User: The target is a repressor from Enterobacterales, possibly one domain of it: MNMSEKIRAIRKAEGLTQVKFCEISGLALSTLKNYEGGHAEPGLQAILQLTKSQRFEKYTLWLMTDKTAPESGQIAPGCAHSGQGSKDSGLSERNVG

The starting antibody Fv is: VH: QVQLVQSGAEVKKPGASVKVSCKASGYTFTNHYIHWVRQAPGQGLEWMGRIFPGDSITKYAPRLQDRVTMTRDTSTSTVYMELSSLRSEDTAVYYCARDDDTDDGPAYWGQGTTVTVSS VL: DVVMTQSPLSLPVTLGQPASISCKSSQSLVDSVGFTYLNWFQQRPGQSPRRLIYEVSNRDSGVPDRFSGSGSGTDFTLKISRVEAEDVGVYYCMQDRHTPWTFGQGTRLEIK

Predicted structure:
């Protein structure tokens, strides 16, 4: 899953419209649409805007590494839809070591 | 209020080109995709491609990519779709459509532009 | 290209009765995190298409609640709980998971 797909997954998991996601993250709407439309990959500044946001900081580890640490409050976005992706649409979390 | 107003009907001969305009108003032009979708007489809808006016980046349906060009003019908030090497099967109503604030798919549609290709 | 297949292609309905339209895709429309990219459009006679539903079941603003969508994977349904005269037109499903984006062939809804 590329960075653009991960950003969309975070937004969808939070139940946010693109406009509301931008209001919270500080991203410009045109920038988010370029990412989610596959026209550009997010740069470092865009990633930092997300990871520094209190709302989205819980996804930082997953966003950067595909890993989770639930005991430290670091999670992957969950799927609330009835469908499943071709990859692990759940999470690679661990409860114990 | 989002509005997309398209240029008027065109009659063309095979081998010619057509350029349809789509003037946007009621929103920030550079923040939203414009899609082009066409509908041949009595037939369904065919997605032709999209442009992001903020940076002019396009994506075209592979079947049309050799003949279609989408451009924009930010000073007039207008998108253009040009289709070259016209054939009789290109006779259709051509729609422009804007995405919404939620997703990238076509949500708000222009009134359509009839293009007729006949010898 | 992903083929979208609708049934029925023609749907005569008595006013006030329910209507149901099926749409099947030749490929899964689910992404790697479980979101599904299926939309429904309405085209009234002589008018431009209008989106009714996005992501399977979410109604667009101003769409009456008698319209509902459901389904998963490759099989989707649009339902109208009570058909009104203004619902006459052609209904299209559309996928935006795989490029090029593709529409179903359409279902003509008529009042009999």
């Amino acid at each position: 899953m590329n960075m653009s797909e991960k950003i969309r997954a975070i937004r969808k998991a939070e139940g946010l419209t693109q406009v509301k996601f931008c209001e919270i993250s500080g991203l410009a709407l045109s920038t988010l649409k370029n990412y989610e439309g596959g026209h550009a990959e997010p740069g470092l500044q865009a990633i930092l805007q997300l990871t520094k946001s209190q709302r989205f900081e819980k996804y930082t580890l997953w966003l950067m590494t595909d890993k989770t640490a639930p005991e430290s409050g670091q999670i992957a976005p969950g799927c609330a839809h009835s469908g499943q992706g071709s990859k692990d649409s759940g999470l690679s979390e661990r409860n114990v070591g | 209020q989002v509005q997309l107003v398209q240029s008027g009907a065109e009659v063309k001969k095979p081998g010619a080109s057509v350029k349809v305009s789509c003037k946007a108003s009621g929103y920030t032009f550079t923040n939203h995709y414009i899609h082009w979708v066409r509908q041949a007489p009595g037939q369904g809808l065919e997605w032709m491609g999209r442009i992001f006016p903020g940076d002019s980046i396009t994506k075209y349906a592979p079947r049309l990519q050799d003949r279609v060009t989408m451009t924009r003019d930010t000073s007039t908030s207008t998108v253009y779709m040009e289709l070259s090497s016209l054939r009789s099967e290109d006779t259709a109503v051509y729609y422009c459509a804007r995405d919404d604030d939620t997703d990238d798919g076509p949500a708000y549609w222009g009134q359509g532009t009839t293009v007729t290709v006949s010898s | 290209d992903v083929v979208m297949t609708q049934s029925p292609l023609s749907l005569p309905v008595t006013l006030g009765q329910p209507a149901s339209i099926s749409c099947k895709s030749s490929q899964s429309l689910v992404d790697s995190v479980g979101f599904t990219y299926l939309n429904w459009f309405q085209q009234r006679p002589g008018q431009s298409p209008r989106r009714l539903i996005y992501e399977v079941s979410n109604r667009d603003s101003g769409v009456p609640d008698r319209f509902s969508g459901s389904g998963s994977g490759t099989d989707f349904t649009l339902k109208i709980s009570r058909v009104e005269a203004e619902d006459v037109g052609v209904y299209y499903c559309m996928q935006d998971r795989h490029t090029p984006w593709t529409f179903g062939q359409g279902t003509r809804l008529e009042i009999k």

Where does it sit?

Advisor: It covers a mostly helical, positively charged surface. With each chain numbered sequentially, heavy Tyr33, Phe52 and Asp99 gather around target Lys33, and the heavy CDR3 loop reaches target Arg8, Arg11 and Gln18. The light chain lies against target Met1, Arg8, Ala9 and Lys12. Every structure and binding effect here is computed, not measured.

User: What happens in the first step, with heavy F52D, light V33F and light F35I?

Advisor: Predicted affinity falls. In the parent sequence, meaning the best design so far, heavy Phe52 rests against target Ser30, Lys33 and Asn34, while light Val33 and Phe35 share target Ala9. Removing both existing rings may cost packing, but the variant cannot be placed reliably, so its contacts are unknown.

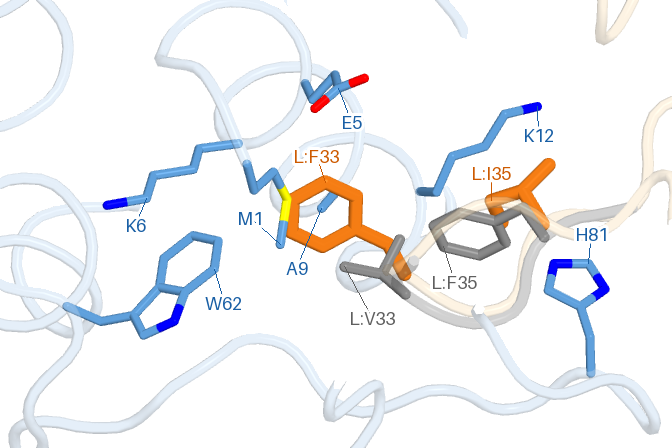
Light F35I and V33F are overlaid on the parent pose near target Met1, Ala9 and Lys12, with old side chains gray, new ones orange and target residues blue. In every panel, a dashed line is a polar contact in that particular model; the description keeps to bonds found in a majority of the models.

User: And heavy F52D with light V33Y and Y37Q?

Advisor: Predicted affinity is lower again. This removes the rings lying against target Lys33 and Arg8 and enlarges the small side chain beside target Ala9. No dependable pose emerges, and although both steps share heavy F52D, neither isolates it.

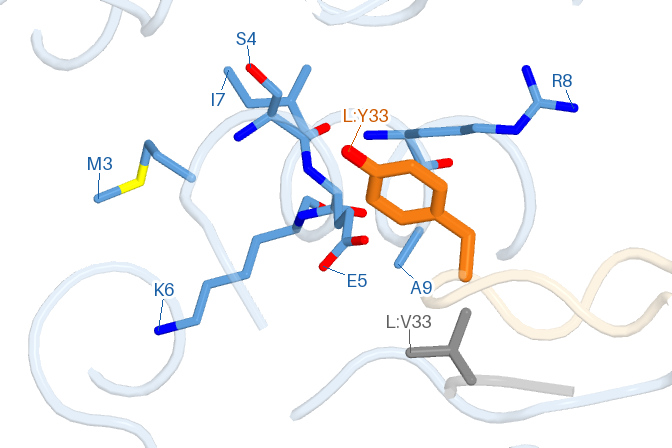
Light V33Y is overlaid on the parent pose beside target Glu5, Lys6 and Ala9.

User: What about heavy Y33P with light V30H and Y37W?

Advisor: These replacements lower predicted affinity. Heavy Tyr33 normally hydrogen-bonds to the target Lys33 backbone and leans on target His39, and proline has neither its hydroxyl nor its reach. Light Tyr37 touches target Arg8, whereas light Val30 has no steady partner. The new arrangement is too uncertain to assign blame.

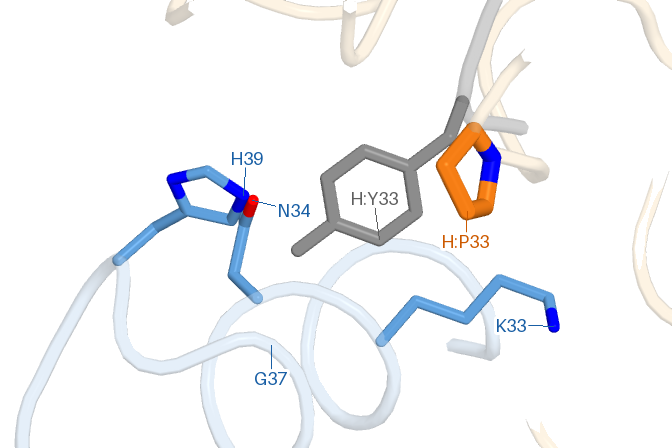
Heavy Y33P is shown with target Lys33, Asn34, Gly37 and His39.

User: How do heavy I57T and light G34F fare?

Advisor: Predicted affinity is about unchanged, and the parent sequence stays. Heavy Thr57 meets target His39 as isoleucine does, suggesting that either branched side chain serves. Light position 34 only trades a glancing contact with target Cys79 for equally faint ones with Leu91 and Glu93.

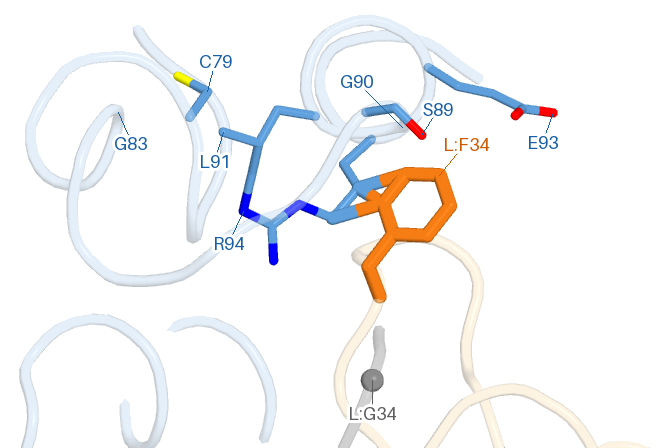
Light G34F is shown near target Cys79, Leu91 and Glu93.

User: What do heavy D99W and light V33L do?

Advisor: Predicted affinity falls. Tryptophan cannot reproduce the salt bridge from heavy Asp99 to target Lys33, and leucine may fit less well than valine by target Met1 and Ala9. Both explanations are inferences, since the variant's placement is unresolved.

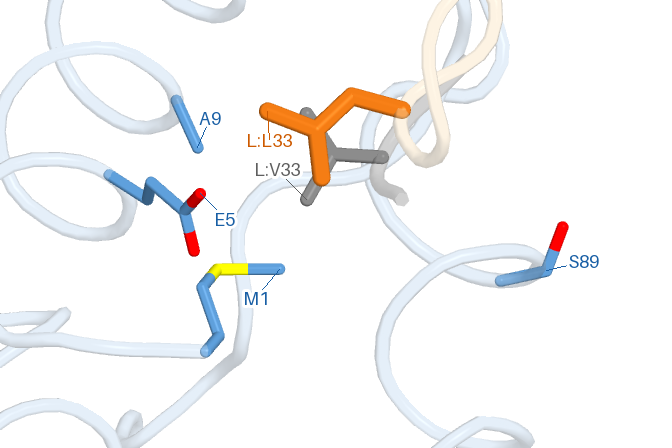
Light V33L is shown with target Met1, Glu5 and Ala9.

User: And heavy N31M and D55S with light F35Y?

Advisor: The result is lower predicted affinity. In the parent sequence, heavy Asn31 only grazes the target, heavy Asp55 hydrogen-bonds to target Asn34, and light Phe35 covers target Ala9 and Lys12. Serine may be too short for that bond, but there is no trustworthy pose to check.

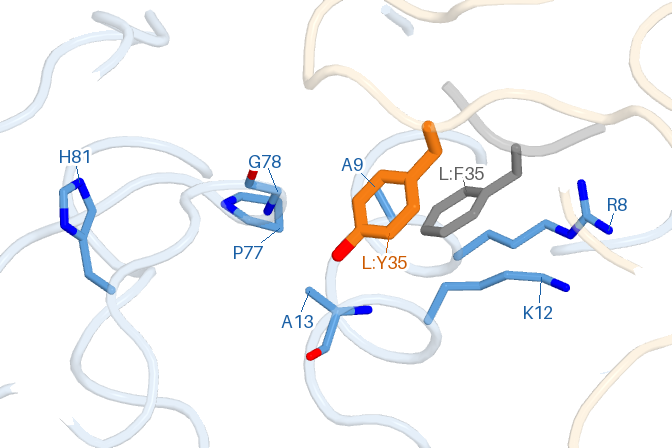
Light F35Y is shown near target Ala9, Lys12 and His81.

User: What follows from heavy F52Y and D101G?

Advisor: Predicted affinity rises sharply, and this becomes the parent sequence. Heavy Tyr52 still lies against target Ser30 and Lys33, though no longer Asn34. Heavy Gly101 keeps the backbone hydrogen bond to target Gln18, which needs no side chain. The pose shifts, and heavy Asn31 takes over contact with target Val19, while some contacts with target Lys33 and His39 disappear.

Removing a charge beside the nonpolar valine, or letting the loop bend more freely, may help. Neither replacement can take the credit alone.

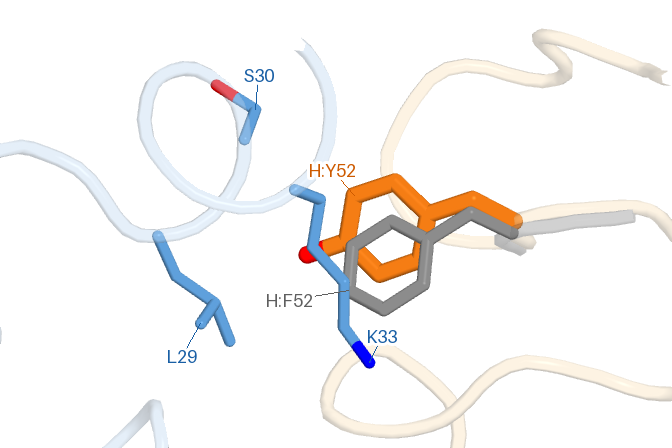
Heavy F52Y is shown in an overlay with target Leu29, Ser30 and Lys33.

User: How about heavy N31P, T102E and D103N?

Advisor: Predicted affinity is far lower. Neutral asparagine cannot keep the salt bridges from heavy Asp103 to target Arg8 and Lys12. Proline might also disturb the packing on target Val19 and Leu29, and glutamate the backbone bond to target Arg11. Without a reliable structure, these remain possibilities.

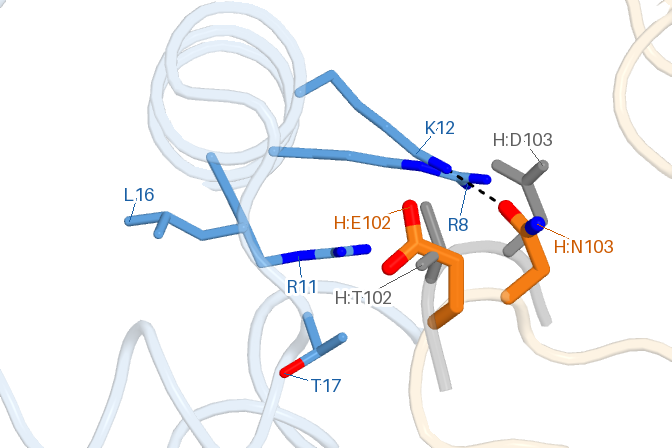
Heavy T102E and D103N are shown near target Arg8, Arg11 and Lys12.

User: What happens with heavy H32Y and D104I?

Advisor: Predicted affinity is higher, so both replacements carry forward. Heavy position 32 only brushes target Lys33 before and after. Heavy Ile104 barely reaches the target, giving up aspartate's salt bridge to target Arg8 and hydrogen bond to Gln18, but it also removes a negative charge near target Glu36. Relief of that repulsion may outweigh the losses.

Elsewhere, heavy Thr102 gains packing on target Thr17 and heavy Asp103 a backbone bond to target Arg8, while heavy-chain salt bridges to target Lys12 and Lys33 lapse.

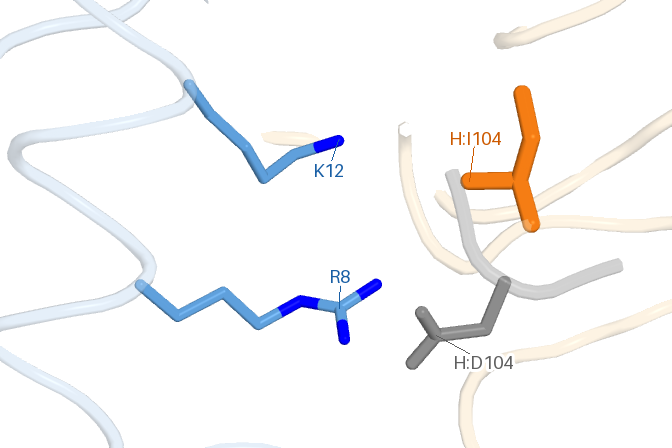
Heavy D104I is shown in an overlay with target Arg8 and Lys12.

User: And heavy S56G with light Y37F?

Advisor: Predicted affinity falls steeply. Heavy position 56 has no steady contact in either form. Light Phe37 keeps tyrosine's contact with target Lys12 and adds Arg8, but the pose moves and heavy Asp103 loses its packing and salt bridge with that arginine. This loss may explain the fall, though either replacement could cause it.

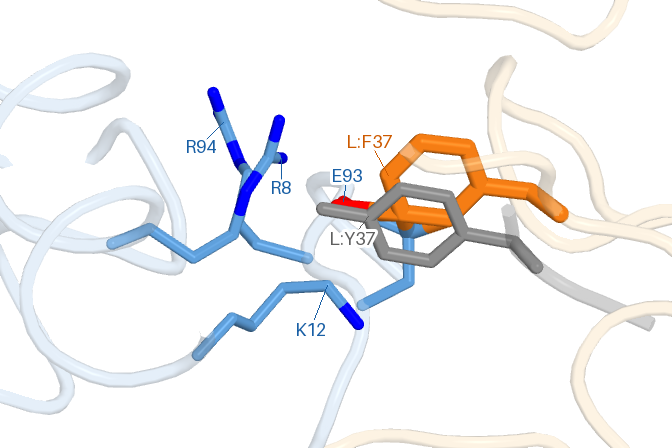
Light Y37F is shown with target Arg8, Lys12, Glu93 and Arg94.

User: What do light F35L and V56H give?

Advisor: They give much lower predicted affinity. Light Leu35 retains target Ala9 and Lys12 but misses Ala13 and Cys79, which phenylalanine reaches. Light position 56 still has no steady partner. As the antibody shifts, the light chain gains other contacts, but heavy Asp103 stops packing against target Arg8. A broad ring may seat this region better than leucine.

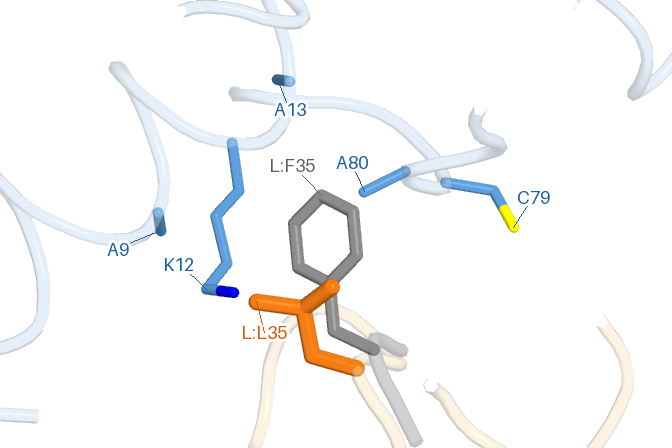
Light F35L is shown with target Ala9, Lys12, Ala13 and Cys79.

User: How do heavy T30R and R50S fare?

Advisor: Predicted affinity falls a long way. In the parent sequence, heavy Thr30 only skims target Leu29, as heavy Arg50 does target Gly37 and His39. Such faint contacts do not explain the result, and the variant's position is uncertain.

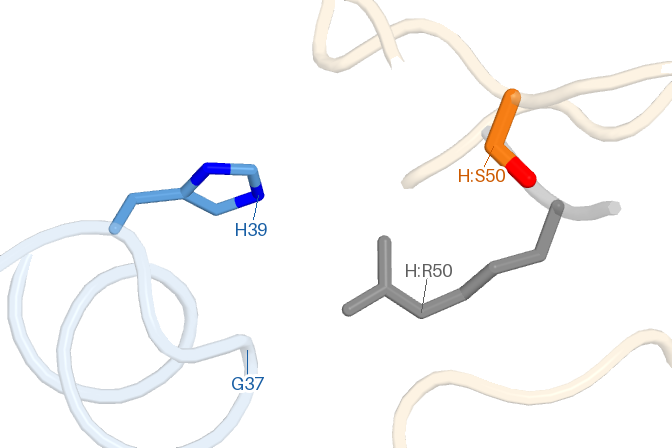
Heavy R50S is shown beside target Gly37 and His39.

User: What about heavy G105S with light Y37F and W101F?

Advisor: Predicted affinity rises, and all three join the parent sequence. Neither heavy position 105 nor light position 101 contacts the target steadily, before or after. The ring at light position 37 moves from target Lys12 to Arg8. In the shifted pose, heavy Asp99 and Asp103 regain salt bridges to target Lys33 and Lys12 respectively, and heavy Arg50 replaces heavy Lys59 in bonding to the target Gly37 backbone.

Light Y37F also appears in a step with a steep fall, so the accompanying replacements matter. Here they may act indirectly, by adjusting how the loops sit.

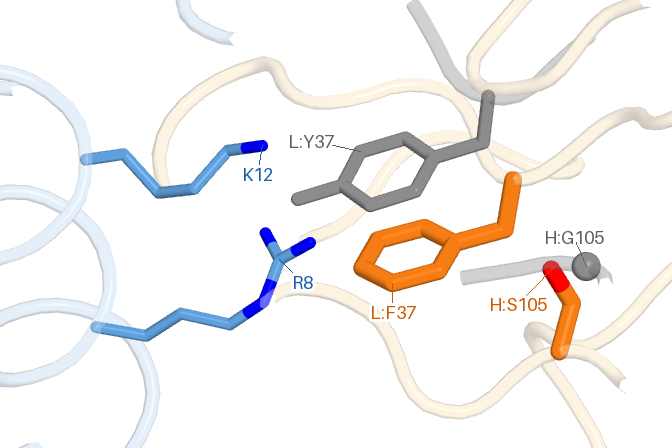
Light Y37F and heavy G105S are shown with target Arg8 and Lys12.

User: And heavy G101D with light F35I?

Advisor: Predicted affinity is much lower. Heavy Asp101 keeps the backbone bond to target Gln18 and takes target Val19 back from heavy Asn31. The pose shifts, restoring some starting contacts but breaking hydrogen bonds from heavy Asn31 and Asp55 to target Lys33 and Asn34. Light Ile35 keeps target Ala9 and Lys12 and adds Arg8. This fits a preference for glycine, though the missing light-chain ring could matter too.

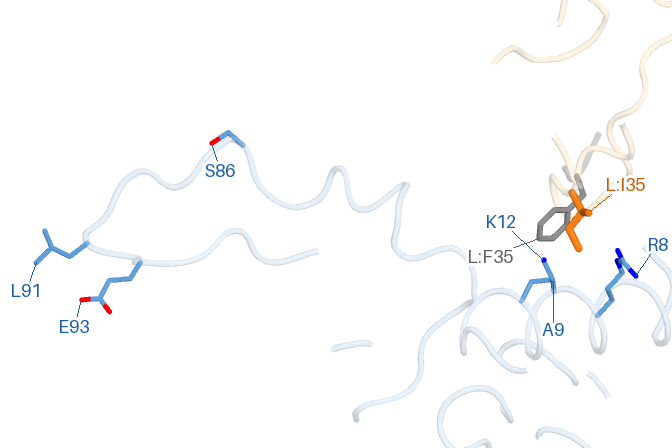
Light F35I is shown near target Arg8, Ala9 and Lys12.

User: What happens with heavy T102Y and light S32T?

Advisor: Predicted affinity falls. Heavy Tyr102 keeps the backbone bond to target Arg11 and adds contacts with target Lys12 and Gly15. However, the pose changes, and light Thr32 barely reaches target Met1, losing serine's hydrogen bonds to target Asn2 and Glu5. Those losses plausibly outweigh the gains.

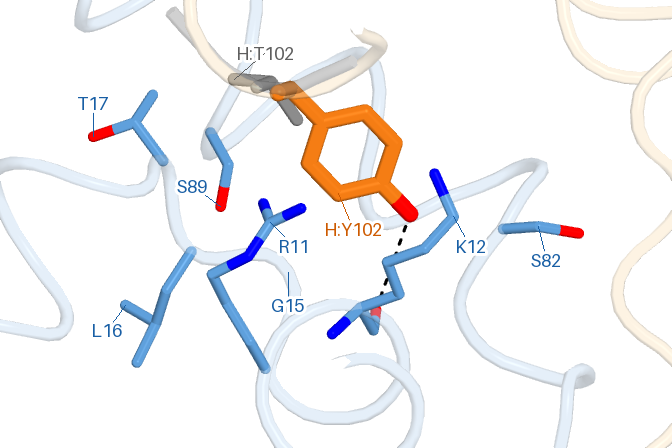
Heavy T102Y is shown in an overlay with target Arg11, Lys12 and Gly15.

User: Which design is best overall?

Advisor: The design with heavy H32Y, F52Y, D101G, D104I and G105S and light Y37F and W101F, whose predicted affinity is far higher than at the start: VH: QVQLVQSGAEVKKPGASVKVSCKASGYTFTNYYIHWVRQAPGQGLEWMGRIYPGDSITKYAPRLQDRVTMTRDTSTSTVYMELSSLRSEDTAVYYCARDDGTDISPAYWGQGTTVTVSS VL: DVVMTQSPLSLPVTLGQPASISCKSSQSLVDSVGFTFLNWFQQRPGQSPRRLIYEVSNRDSGVPDRFSGSGSGTDFTLKISRVEAEDVGVYYCMQDRHTPFTFGQGTRLEIK

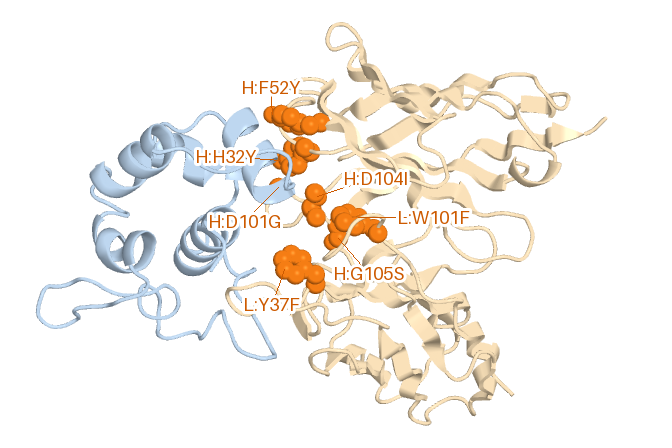
The final complex has the target in pale blue, the antibody in pale orange and the replaced side chains as orange spheres.

User: What does this target want from a binder?

Advisor: The predictions favor acidic side chains facing its positive charges: heavy Asp99 at target Lys33, and heavy Asp103 and light Glu55 at target Arg8 and Lys12. Aromatic rings at heavy 33 and 52 and light 35 and 37 pack against those same residues.

Heavy Gly101 and Thr102 offer backbone bonds to target Gln18 and Arg11, while polar heavy Asp55 and Arg50 bond to target Asn34 and His39. Near target Met1 and Glu5, small side chains at light 32 and 33 are favored, with serine supplying hydrogen bonds.

The predictions lean against aspartate at heavy 101 or 104, beside target Val19 and Glu36, and against removing the rings, the paired acids or heavy Arg50. Because every step combines replacements, these preferences are better supported together than individually.